User: The target is the molybdopterin synthase sulfur carrier subunit from Betaproteobacteria.

Target sequence: MTFNFSGSLLRFVGYRRQLAYDASTLGNALNALFADYPELRELLMDQDFAFRRTMRLAINSEVIRGDISRPLTPNDSVEIMTAISGG

Starting binder: SEFIDLKLFTDSNGHYRVFVSFLLVDENGNVLEEAEQMIPLKFLTKETVKEVKKRIEKLIKKVKDPNFKKKSKKRAKKFIKRLKKIVANQ

All structures and outcomes here are computed predictions, untested by experiment.

What happens with glycine in place of the binder's Ala35 and glutamate in place of Lys78?

Expert: Neither Ala35, on strand 3, nor Lys78, on helix 2, steadily touches the target. The pair is predicted to improve binding and becomes the running best. Binder Glu36 gains a hydrogen bond to target Thr82, while binder Val31 loses its packing against target Arg11. Neither new residue makes steady contact, so the cause is unclear.

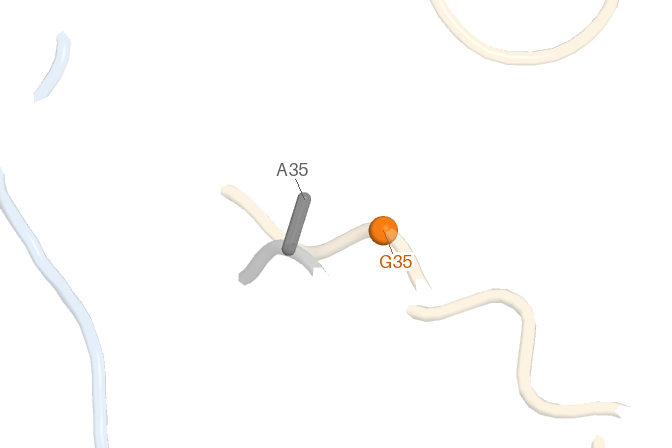
Glycine (orange) in place of Ala35 (gray), with no target residue (blue in other close-ups) near enough to draw. Only one of the repeated predictions is pictured each time, with dashes for its possible hydrogen bonds; the text goes by what most predictions agree on, which may be fewer bonds.

User: And tyrosine in place of Asp5, leucine in place of Phe19 and lysine in place of Arg55?

Expert: Asp5, on strand 1, touches target Ser6 and forms a salt bridge with target Arg17. Phe19, on strand 2, rests against target Ser6 and Met81; Arg55 has no lasting contact. This mutant is expected to reduce affinity. Tyr5 hydrogen-bonds to target Glu79, but losing the salt bridge and the Phe19 ring may outweigh that.

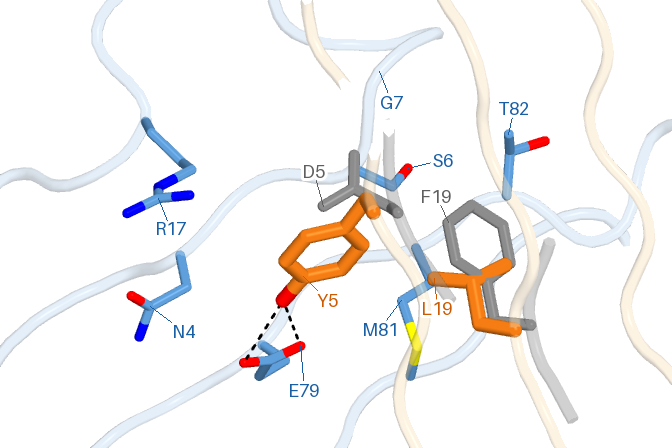
Tyrosine in place of Asp5 and leucine in place of Phe19, near target Ser6, Arg17, Glu79 and Met81.

User: What about threonine in place of Phe3, aspartate in place of Phe9 and leucine in place of Glu34?

Expert: On strand 1, Phe3 meets target Leu10 and Tyr15, and Phe9 covers target Ala58, Ser61, Val63, Glu79 and Met81. Glu34 pairs with target Arg11. The mutations are predicted to impair binding severely, leaving no reliable pose. Putting a charge on Phe9's largely nonpolar patch is one plausible cause.

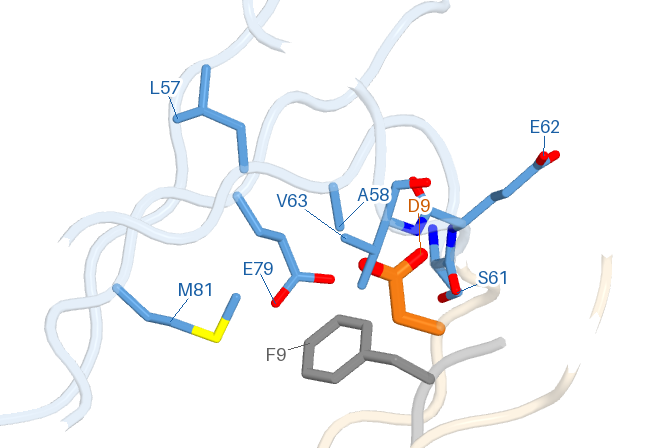
Aspartate in place of Phe9, overlaid on the earlier pose near target Ala58, Val63 and Met81.

User: And leucine in place of Phe19 alone?

Expert: Removing the ring that meets target Ser6 and Met81 is expected to hurt. Leucine only grazes target Ser6 and Glu79, and probably cannot fill the same space.

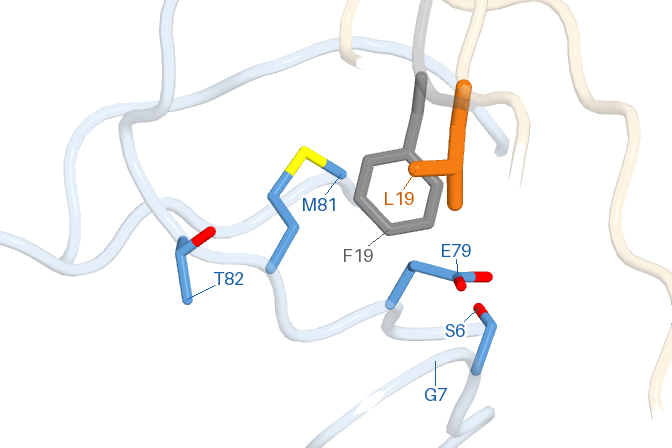
Leucine in place of Phe19, near target Ser6, Glu79 and Met81.

User: How about tyrosine in place of Phe19 and arginine in place of Leu23?

Expert: Phe19 lies against target Ser6 and Met81, and Leu23, also on strand 2, against target Leu10. Together these mutations are expected to reduce affinity sharply. No dependable complex emerges to show which is responsible.

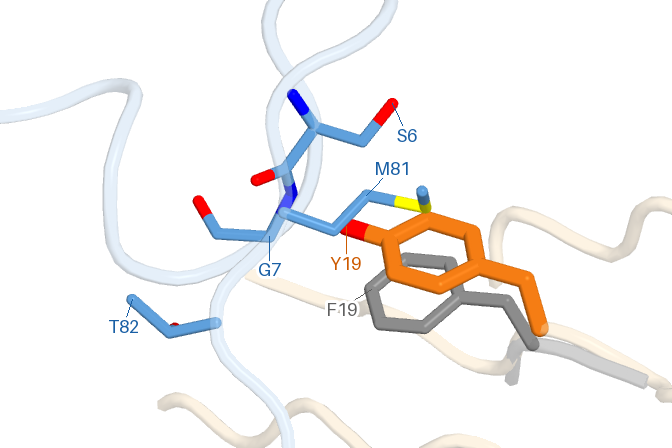
Tyrosine in place of Phe19, overlaid on the earlier pose near target Ser6 and Met81.

User: And glutamate in place of Ile4, aspartate in place of Glu34 and isoleucine in place of Met38?

Expert: Ile4 brushes target Arg17. On strand 3, Glu34 pairs with target Arg11, and Met38 contacts target Arg56, Met81 and Ala83. The set is expected to hurt badly. The pose is uncertain, but the shorter side chains at 34 and 38 may not reach their partners.

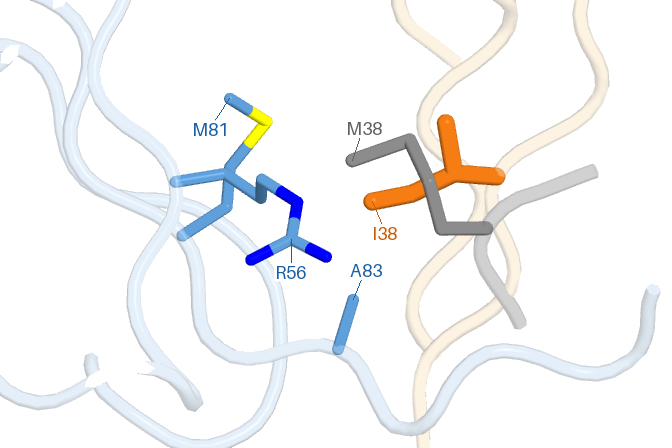
Isoleucine in place of Met38, overlaid on the earlier pose near target Arg56, Met81 and Ala83.

User: What of serine in place of Asp5, serine in place of Pro40 and histidine in place of Arg55?

Expert: Only Asp5 has steady partners, target Ser6 and Arg17. This mutant is predicted to impair binding greatly and cannot be placed reliably. The missing salt bridge or a disturbed fold could be responsible.

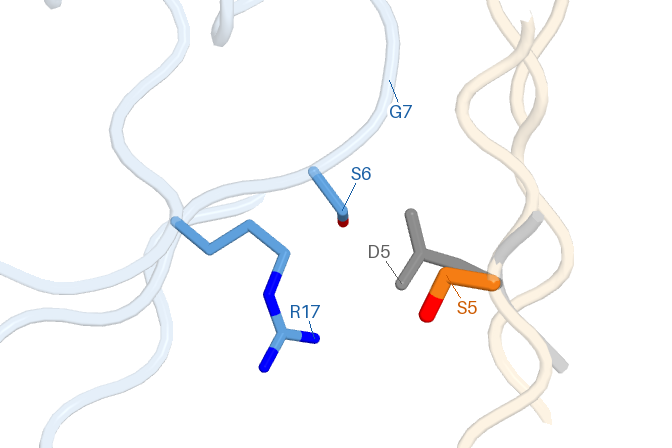
Serine in place of Asp5, near target Ser6 and Arg17.

User: And arginine in place of Phe3 with methionine in place of Lys7?

Expert: Phe3 touches target Leu10 and Tyr15, while Lys7 hydrogen-bonds to target Ser6 and forms a salt bridge with target Glu79. Replacing both is expected to reduce affinity. The binder sits differently, with both new residues against target Arg53, whose charge may repel Arg3. The old pair likely helps hold strand 1 in position.

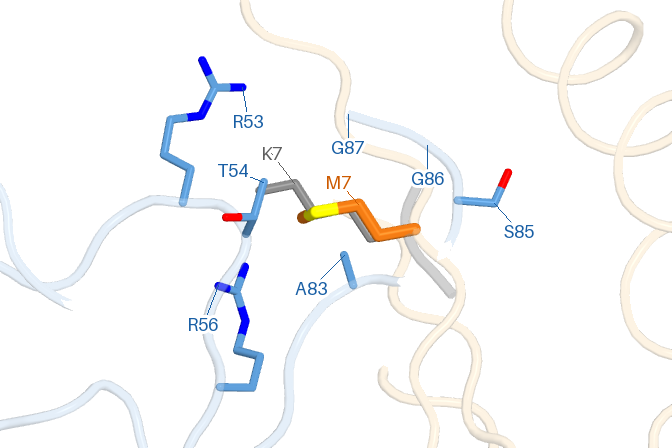
Methionine in place of Lys7 near target Arg53, Thr54 and Ala83, with the old binder overlaid on the new pose.

User: What about serine in place of Phe19 and isoleucine in place of Leu23?

Expert: Between them, the originals cover target Ser6, Met81 and Leu10. The mutations are expected to hurt greatly, with no trustworthy pose, perhaps because strand 2 loses nonpolar packing.

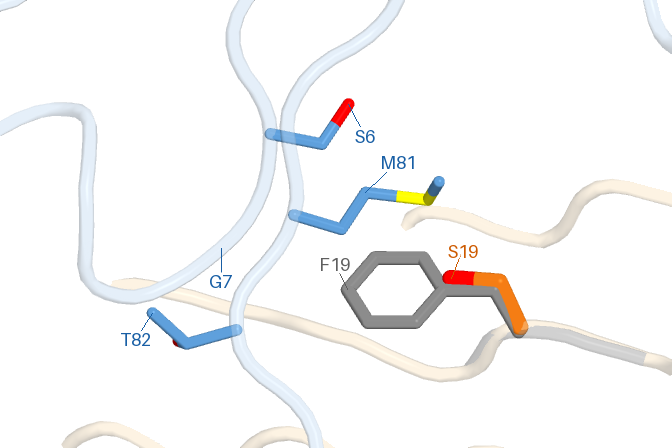
Serine in place of Phe19, overlaid on the earlier pose near target Ser6 and Met81.

User: And methionine in place of Phe3, histidine in place of Asp5 and methionine in place of the binder's Arg17?

Expert: Phe3 meets target Leu10 and Tyr15, Asp5 pairs with target Arg17, and binder Arg17 sits near target Arg56. The combination is predicted to impair binding severely. No pose is convincing, though the Asp5 salt bridge is again a suspect.

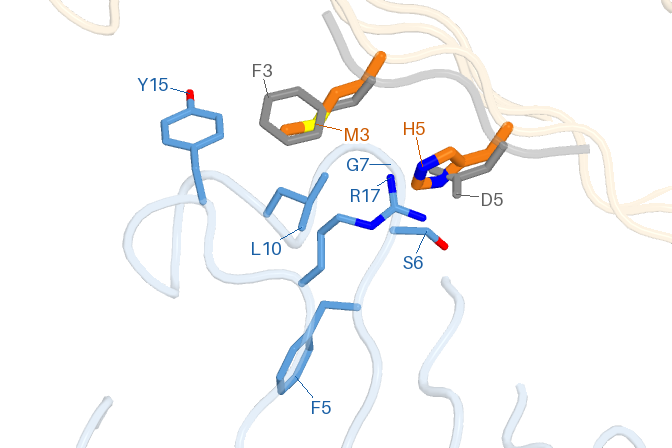
Histidine in place of Asp5 and methionine in place of Phe3, near target Leu10, Tyr15 and Arg17.

User: And tyrosine in place of Phe19 alone?

Expert: At this contact with target Ser6 and Met81, tyrosine is expected to enhance affinity, giving a new running best. It keeps both partners, and binder Phe3, Lys7 and Leu23 gain packing against target Arg17, Glu79 and Tyr15, respectively. An aromatic ring seems to suit the site, which suggests that arginine at 23 spoils the earlier pairing.

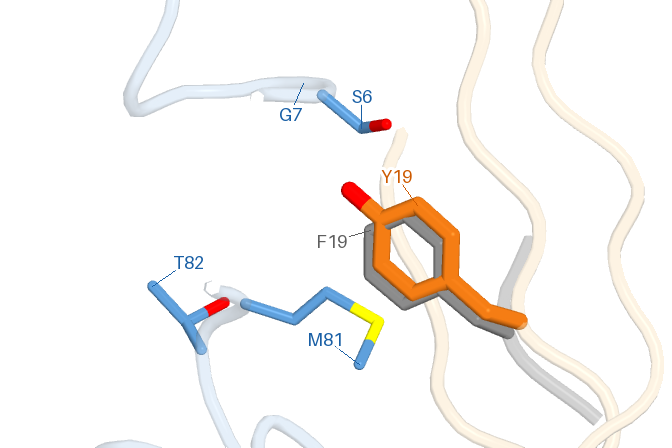
Tyrosine in place of Phe19, near target Ser6 and Met81.

User: How about glutamine in place of Asp5, isoleucine in place of Phe9 and isoleucine in place of Gly29?

Expert: Asp5 pairs with target Arg17, Phe9 covers the patch around target Val63, and the loop backbone at Gly29 hydrogen-bonds to target Tyr15. Changing all three is expected to reduce affinity steeply. Without a reliable pose, their effects cannot be separated.

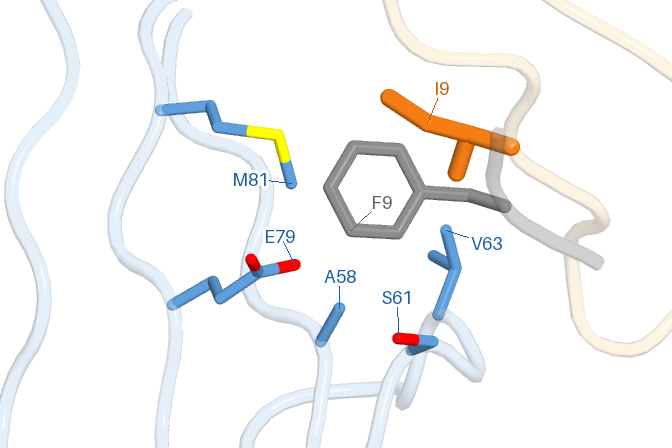
Isoleucine in place of Phe9, near target Ala58, Val63 and Met81.

User: What about tyrosine in place of the binder's Arg17?

Expert: That strand 2 arginine lies near target Arg56, another positive charge. The mutation is predicted to improve binding and joins the running best. Tyrosine only skims target Arg56 and Val63, so relief of repulsion is the likelier explanation.

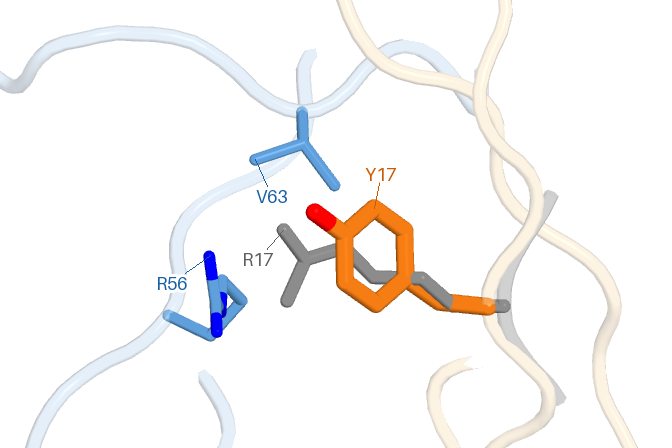
Tyrosine in place of binder Arg17, near target Arg56 and Val63.

User: And lysine in place of Ser12, lysine in place of Glu47 and valine in place of Ser72?

Expert: Ser12, in a loop, grazes target Glu62 and Val63; the other two, on helices, lack steady contacts. The trio is expected to help and is carried forward. Binder Tyr17 now settles against target Val63, and binder Glu36 gains a backbone hydrogen bond with target Ser85. Lys12 only brushes target Glu62; their opposite charges may contribute, but no mutation is isolated.

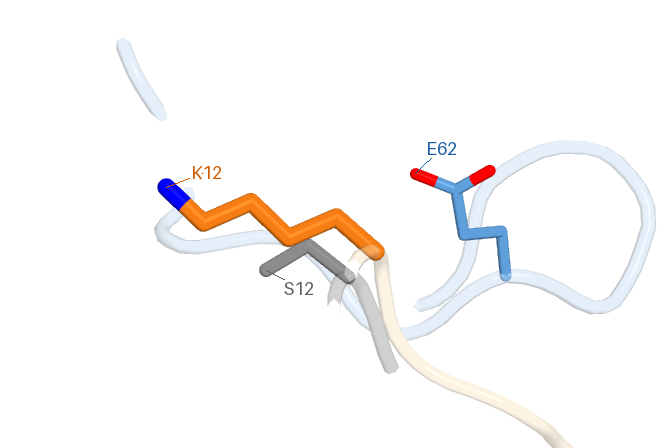
Lysine in place of Ser12, near target Glu62.

User: What of tyrosine in place of Phe3 and aspartate in place of Glu33?

Expert: Phe3 contacts target Leu10, Tyr15 and Arg17, while Glu33 has no regular partner. Predicted binding is about unchanged, so the running best stays. Tyr3 keeps the same contacts, suggesting either ring fits, though binder Gly29 loses its bond to target Tyr15.

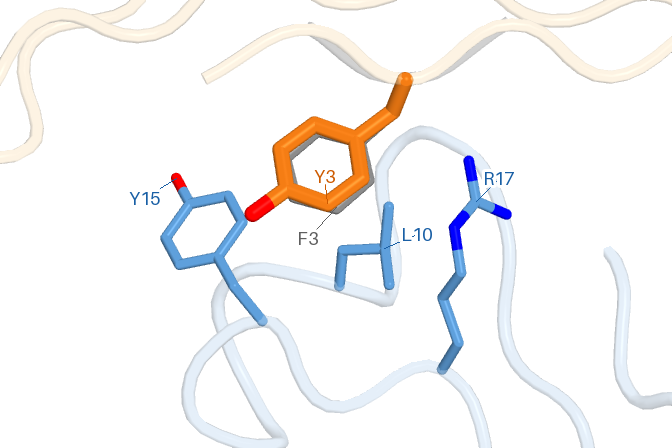
Tyrosine in place of Phe3, near target Leu10, Tyr15 and Arg17.

User: And glutamine in place of Phe3, tryptophan in place of Val31 and glutamine in place of Glu36?

Expert: Phe3 has those same partners, Val31 grazes target Arg11 and Tyr15, and Glu36 touches target Gly7 and hydrogen-bonds with target Ser8 and Ser85. This mutant is predicted to impair binding. Gln3, Trp31 and Gln36 make hydrogen bonds to target Gly7, Tyr15 and Ser8, respectively, but these may not repay the lost Phe3 ring and the packing that binder Asp5 and Tyr19 lose against target Ser6.

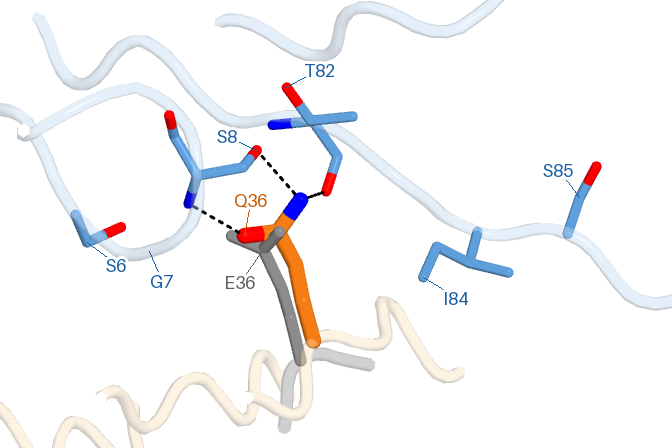
Glutamine in place of Glu36, near target Ser8, Thr82 and Ser85.

User: Which design is best overall?

Expert: It carries Lys12, Tyr17, Tyr19, Gly35, Lys47, Val72 and Glu78. It is predicted to improve binding greatly over the start, with a confidently modelled interface.

Final binder: SEFIDLKLFTDKNGHYYVYVSFLLVDENGNVLEEGEQMIPLKFLTKKTVKEVKKRIEKLIKKVKDPNFKKKVKKRAKEFIKRLKKIVANQ

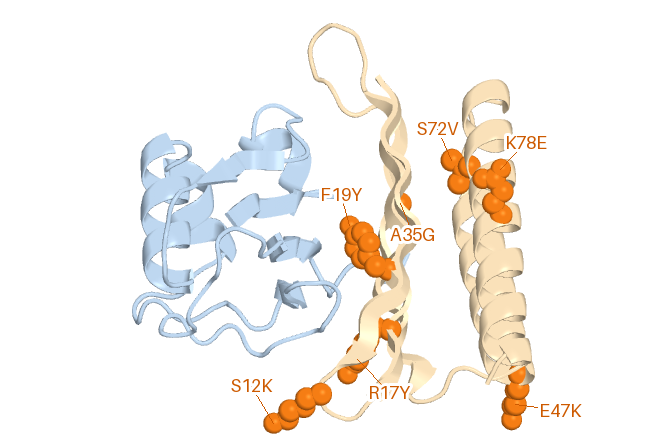
The final complex, with the target pale blue, the binder pale orange and the changed side chains as orange spheres.

User: What does this target want from a binder?

Expert: The predictions favor a sheet that presents aromatic rings: Phe9 over target Ala58, Val63 and Met81, Tyr19 against target Ser6 and Met81, and phenylalanine or tyrosine at 3 beside target Leu10 and Tyr15. Binder Leu23 and Met38 extend the nonpolar face, and the backbone of binder Thr10 pairs with target Ser61 and Val63.

They also favor matching charges, with binder Asp5, Lys7 and Glu34 opposite target Arg17, Glu79 and Arg11, and a hydrogen bond from binder Glu36 to target Ser8. Single mutations argue against leucine at 19 and against a positive charge beside target Arg56. Combined mutations suggest, less firmly, avoiding broken salt bridges and charged side chains at binder positions 3, 9 and 23.